Reading mutations at an antibody interface with ClpS

An aspartate on a helix of ClpS, the adapter protein of the ATP-dependent Clp protease, presents its negative charge amid histidines and tyrosines. This is the site an antibody Fv is modelled against. All structures and binding effects here come from computation, not measurement.

Target: MGLMNSATLPRADEDVDTRRAPETPWQTVVWNDPVNLMSYVTHVFRTYFGFSAQRAESLMLAVHHEGHAVVAEGAREQMELHVHAMHDYGLSATVRKAPE

Starting Fv: VH: QVQLQQSDAELVKPGASVKISCKASGYTFTSSIMHWAKQKPEQGLEWIGYIYPASGSTKYNEKFKGKATLTADKSSSTAYMQLNSLTSEDSAVYFCKRLTNKHWGQGTTLTVSS VL: DIQMTQSPASLSVSVGETVTITCRASENIDGLLAWYQQKQGKSPQLLVYAANILADGVPSRFSGSGSGTQYSLKINSLQSEDFGSYYCQHFVGLLFTFGGGTRLEIK

Here is the predicted structure of the unmutated complex.
């Protein structure tokens, strides 16, 4: 009947209202790349975004294993700023409209 | 290939204002955050703030709010820092730099003589 | 605000000696600390980031260490080109805080 009791559903670890929904439909997406070390990616996430070590590592692992991670959400102009900052750090990033 | 060329040294009187320029070349100026820092002899470096030239968006160290104003001219790829109400405490070398630490301007020396 | 206290303010040493420069943060900065070298009349150059990772092109005689509030830069077998000033720096969320600097002078 299936052994489906391993960690198949992650618990939400974000604050409930850190991302307000209204008028913020854009995302900054960081993409995996073969050049940058995982520890460097984690460092950039910690220093640029101010993420906790745990959250920065979680997002880095998503980049590495899922090929990408959404690292920010909000107004398009701010998300574009983040993309260009990621490019300055040598990371691959794009802006996209959040899924509805 | 990236260069940040700052304006020449300034000698000014207390109470005046000055505008220091930082002309960028070798990269897409509008797409890169520009930081500014102050260095007094014997007192080390202080962060002033940054500007994102594409939007003109800025953020300042609280210590420099009201003292410094950061602007950018996209057409000339030049960032500016204006310093107001100058005192001897403003005498320092001022640097522009990109977000990462690879590229710094050569520094602009400001002397406020009373 | 985080304050960075750097010591010593100056050192007079000879080529070939080993030196250690320290930096104390007013609160835990969890390894988010960099070291810079500045030659007279030049802009600062990155030596170490994330407390202990050497920047590209930096000689292996430089090393960084520390955690929490206490950090050190060590220079083994000092070379003539190593004289100048050294700064620690904390950077998070586009906000910088620098130490007061250490002048390293030839004896």

Numbering is sequential along each chain. Antibody residues are marked heavy or light, and all others belong to ClpS. Each mutant is built on the current lead, initially the starting Fv, and compared with it.

Problem. Light Y49, in the framework, rests against Y40 and H43, while light V92 in CDR-L3 grazes R46, T47 and G50. Good or bad for predicted binding: Y to T at light position 49 with V to N at light position 92?

Solution. Very bad. The mutant has no reliable pose. Threonine probably cannot replace the tyrosine's broad ring, but either mutation could be responsible.

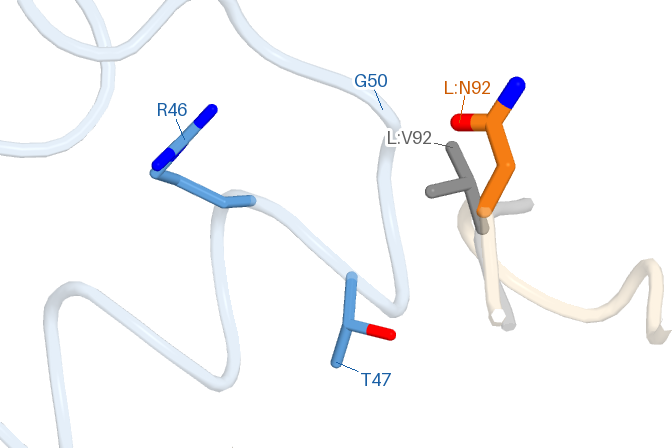
V to N at light position 92, overlaid on the earlier pose near R46, T47 and G50, with the old side chain gray, the new orange and target residues blue. Only one of the repeated predictions is pictured each time, with dashes for its possible hydrogen bonds; the text goes by what most predictions agree on, which may be fewer bonds.

Problem. Heavy T100 in CDR-H3 lies against D88 and Y89. Is predicted binding enhanced by T to L at heavy position 100?

Solution. No, diminished, and the pose is uncertain. Leucine may be too bulky and greasy beside the charged D88.

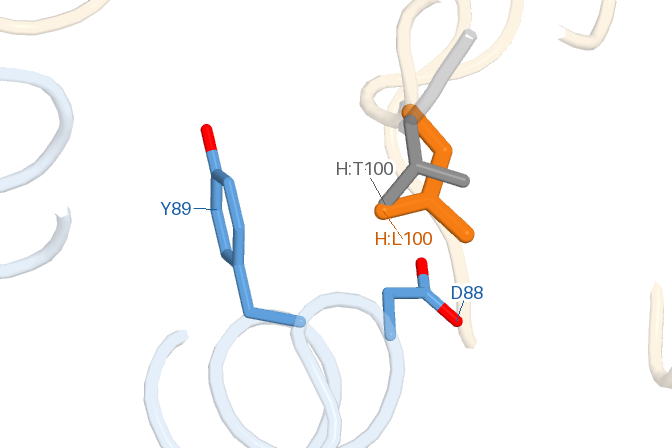
T to L at heavy position 100, beside D88 and Y89.

Problem. Heavy S55 in CDR-H2 touches E77, and light G93 in CDR-L3 hydrogen-bonds to T47, backbone to backbone. Evaluate S to N at heavy position 55 with G to N at light position 93: better, worse or equivalent in the model?

Solution. A far worse predicted binder, with no dependable pose. Glycine may allow a close backbone approach that a side chain hinders, though the mutations are not separated.

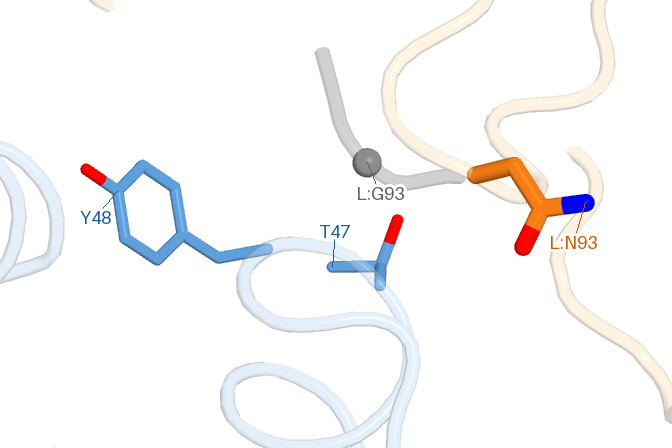
G to N at light position 93, overlaid on the earlier pose near T47 and Y48.

Problem. Heavy Y52 in CDR-H2 packs against L81. Light D30 in CDR-L1 meets R46 with a salt bridge and a backbone hydrogen bond. Does Y to W at heavy position 52 with D to R at light position 30 hurt predicted binding?

Solution. Yes, severely, and no trustworthy pose emerges. Arginine facing R46 would turn attraction into repulsion, and tryptophan may crowd L81. Either could suffice.

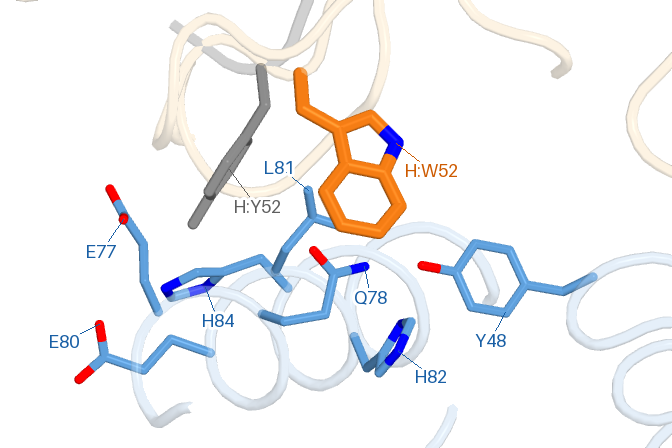
Y to W at heavy position 52, overlaid on the earlier pose near E77, E80, L81 and H84.

Problem. Heavy R98 in CDR-H3 forms a salt bridge with D88. Good or bad for predicted binding: R to N at heavy position 98?

Solution. Bad. The pose is unsettled, plausibly because short, neutral asparagine cannot pair with the aspartate's charge.

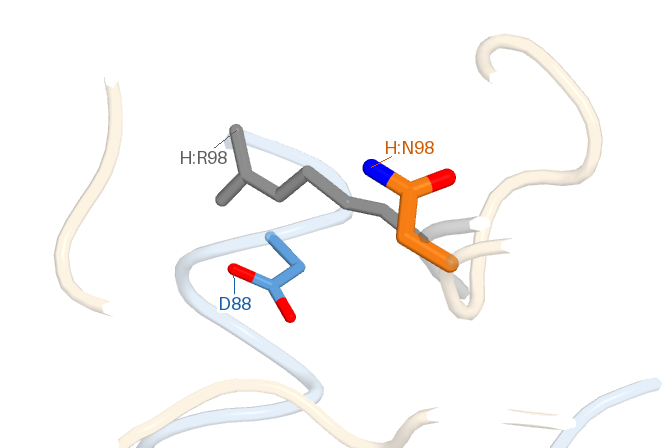
R to N at heavy position 98, near D88.

Problem. Heavy L99 in CDR-H3 nestles against A85 and Y89. Is predicted binding enhanced by L to F at heavy position 99?

Solution. No, greatly diminished, with no convincing pose. Both residues are hydrophobic, so shape is the likely issue: a rigid ring may not fit where leucine does.

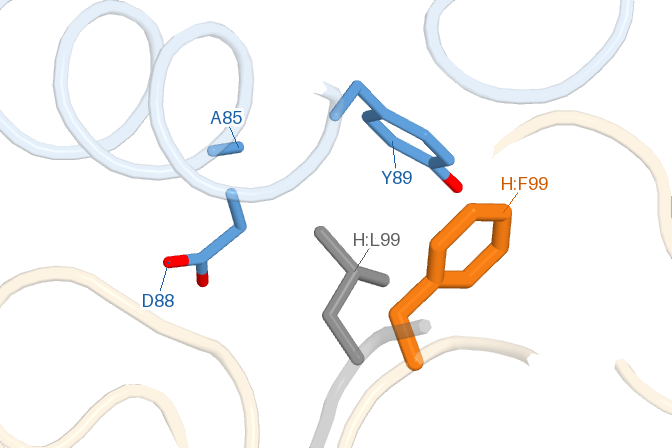
L to F at heavy position 99, overlaid on the earlier pose near A85, D88 and Y89.

Problem. Heavy S31 in CDR-H1 touches H84, while heavy P53 in CDR-H2 makes no lasting target contact. Evaluate S to N at heavy position 31 with P to V at heavy position 53: better, worse or equivalent in the model?

Solution. A better predicted binder, and it becomes the current lead. Heavy N31 still touches H84, and heavy V53 stays off the target. Light G93 gains a backbone bond to Y48, while heavy S32 loses its bond to D88 and light Y49 its packing on Y40. These contacts do not clearly explain the gain.

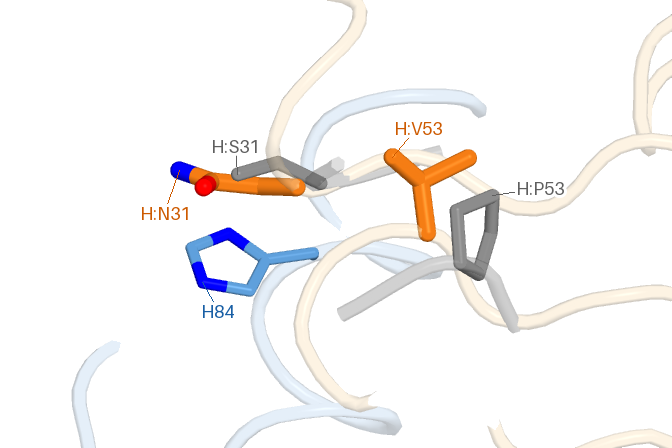
S to N at heavy position 31 and P to V at heavy position 53, with H84.

Problem. Heavy Y52 now lies against both L81 and H84, and light G31 in CDR-L1 brushes R46. Does Y to L at heavy position 52 with G to N at light position 31 hurt predicted binding?

Solution. Yes, badly. No reliable pose is found. Losing the aromatic ring is a plausible cause, but this pair alone cannot establish it.

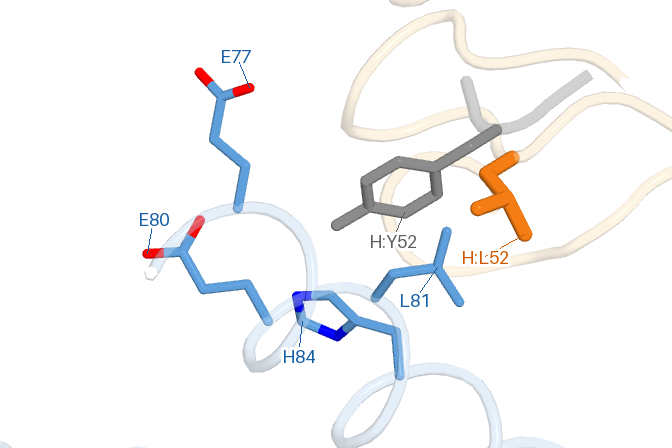
Y to L at heavy position 52, overlaid on the earlier pose near E77, E80, L81 and H84.

Problem. Light A50 in CDR-L2 only skims H43. Good or bad for predicted binding: A to T at light position 50?

Solution. Bad. The threonine hydrogen-bonds to H43, but light L32 loses its packing on T47 and light F91 its backbone bond to T47. The larger side chain seems to buy its bond by displacing neighbours.

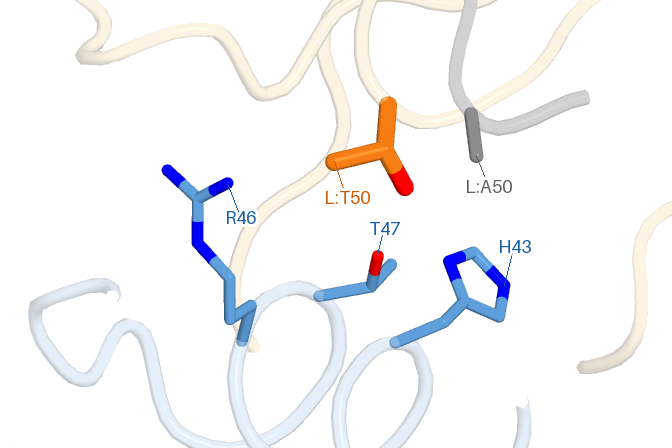
A to T at light position 50, near H43, R46 and T47.

Problem. Heavy Y52 covers L81 and H84. Is predicted binding enhanced by Y to L at heavy position 52 alone?

Solution. No, sharply diminished, again without a dependable pose. This mutation is damaging by itself, suggesting that the patch needs tyrosine's shape and not merely a hydrophobic residue.

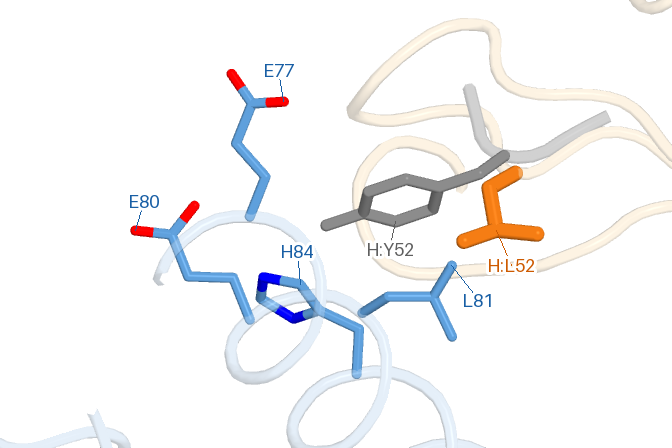
Y to L at heavy position 52 alone, overlaid on the earlier pose near E77, E80, L81 and H84.

Problem. Light F91 in CDR-L3 packs against T47 and makes a backbone hydrogen bond to it. Evaluate F to Q at light position 91: better, worse or equivalent in the model?

Solution. A better predicted binder, which takes over as the current lead. Glutamine gives up the packing, keeps the backbone bond and adds a hydrogen bond to Y89. Its amide probably supplies a polar partner that phenylalanine cannot.

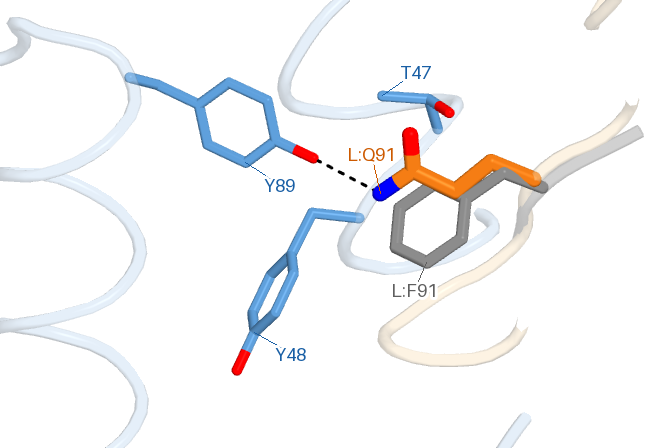
F to Q at light position 91, near T47, Y48 and Y89.

Problem. In CDR-H1, heavy T30 has no persistent target contact and heavy N31 touches H84. Does T to S at heavy position 30 with N to S at heavy position 31 hurt predicted binding?

Solution. No, it is essentially unchanged, and the current lead stays. Heavy S31 touches H84 too, heavy S30 remains clear of the target, and light Y49 regains Y40. Asparagine therefore seems dispensable here.

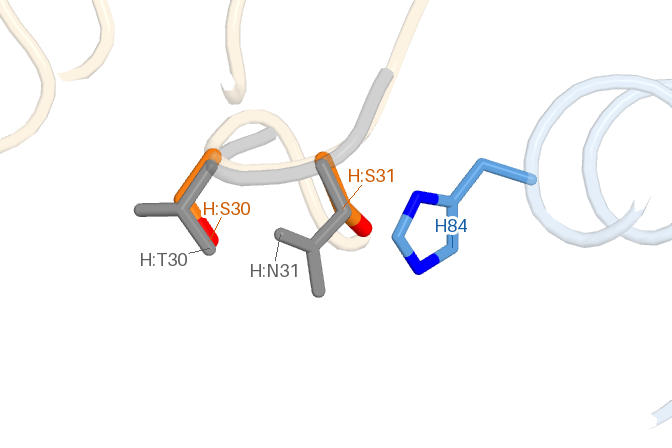
T to S at heavy position 30 and N to S at heavy position 31, with H84.

Problem. In CDR-H3, heavy T100 now only grazes D88 and Y89, and heavy N101 has no stable contact. Good or bad for predicted binding: T to G at heavy position 100 with N to E at heavy position 101?

Solution. Good, so both mutations join the current lead. Heavy E101 hydrogen-bonds to H43 and packs against Y89, while heavy G100 remains marginal. Heavy R98 adds packing on D88 and a bond to the H87 backbone, light Y49 regains Y40, and heavy L99 loses Y48. Glutamate's reach and glycine's flexibility may both contribute.

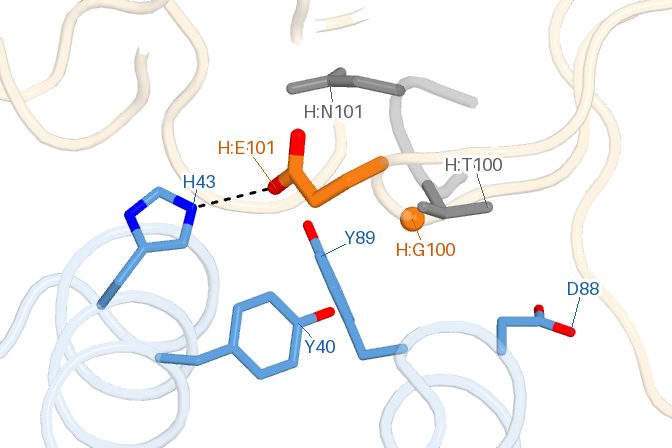
T to G at heavy position 100 and N to E at heavy position 101, near Y40, H43, D88 and Y89.

Problem. Heavy R98 now packs against D88, salt-bridges to it and bonds to the H87 backbone. Is predicted binding enhanced by R to T at heavy position 98?

Solution. No, drastically diminished. Threonine holds no lasting target contact. Like asparagine, it lacks the length and charge that D88 appears to require.

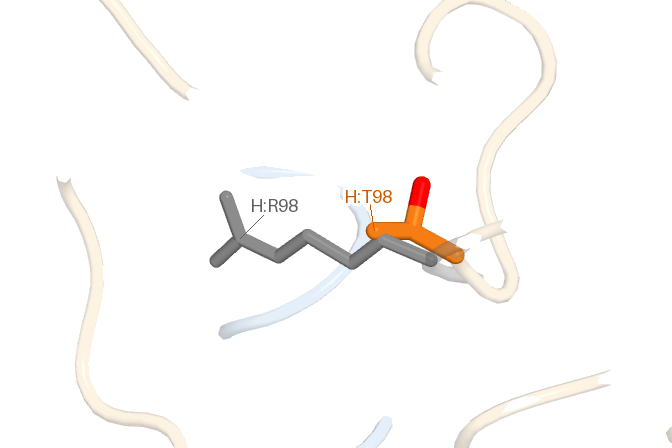
R to T at heavy position 98, with the earlier binder overlaid on the new pose and no target residue close enough to draw.

Problem. Light A50 skims H43, and the light G93 backbone bonds to those of T47 and Y48. Evaluate A to N at light position 50 with G to L at light position 93: better, worse or equivalent in the model?

Solution. A much worse predicted binder. Light N50 merely brushes H43, light L93 keeps only the T47 bond, and the pose moves. Heavy L99 regains Y48, but heavy I33 loses A85 and its backbone bond to D88, and heavy R98 loses H87. Added bulk at either position may push the Fv out of register.

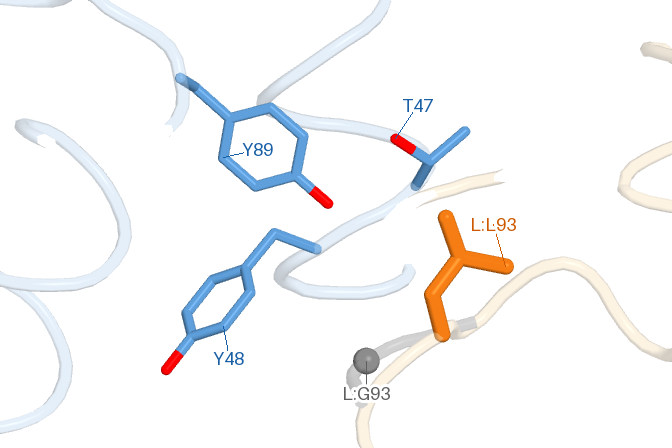
G to L at light position 93, near T47, Y48 and Y89.

Problem. Heavy I33 in CDR-H1 packs against L81 and A85 and makes a backbone bond to D88. Light L94 in CDR-L3 rests on Y48. Does I to V at heavy position 33 with L to M at light position 94 hurt predicted binding?

Solution. Yes, it does. Light M94 still meets Y48, but heavy V33 keeps only the backbone bond. Heavy N31 gains a backbone bond to H84, while heavy R98 loses H87. Valine is probably too short, although methionine may share the blame.

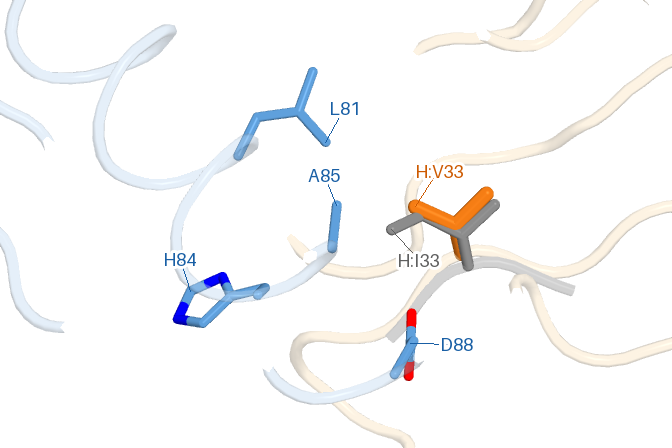
I to V at heavy position 33, near L81, H84, A85 and D88.

The best design carries heavy N31, V53, G100 and E101 with light Q91. It is predicted to bind far better than the start, with moderate confidence in its interface.

Final Fv: VH: QVQLQQSDAELVKPGASVKISCKASGYTFTNSIMHWAKQKPEQGLEWIGYIYVASGSTKYNEKFKGKATLTADKSSSTAYMQLNSLTSEDSAVYFCKRLGEKHWGQGTTLTVSS VL: DIQMTQSPASLSVSVGETVTITCRASENIDGLLAWYQQKQGKSPQLLVYAANILADGVPSRFSGSGSGTQYSLKINSLQSEDFGSYYCQHQVGLLFTFGGGTRLEIK

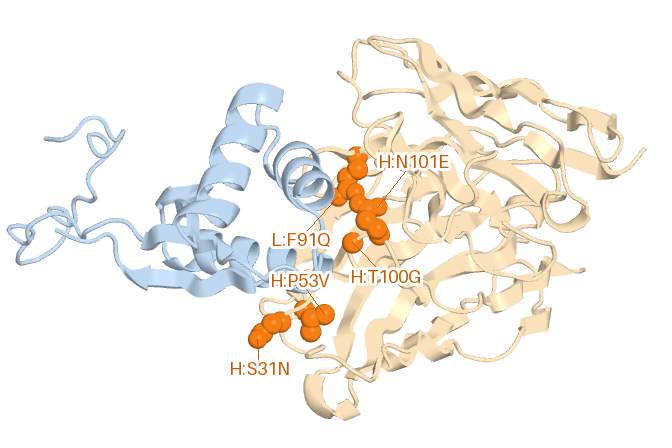
The final complex, with ClpS pale blue, the Fv pale orange and side chains that differ from the start as orange spheres.

Against ClpS, the predictions favor a long positive side chain at heavy 98 for D88, surrounded by well-fitted packing: tyrosine at heavy 52 on L81 and H84, leucine at heavy 99 on A85 and Y89, and probably isoleucine at heavy 33. They also favor polar partners for Y89 and H43, namely glutamine at light 91 and glutamate at heavy 101, the latter tested only alongside glycine at heavy 100.

On evidence from paired mutations, they support keeping light D30 opposite R46, light Y49 on Y40 and H43, and light G93 against the T47 and Y48 backbone. They disfavor extra bulk at heavy 99, heavy 100 and light 50, and any new hydrogen bond that costs the hold on T47.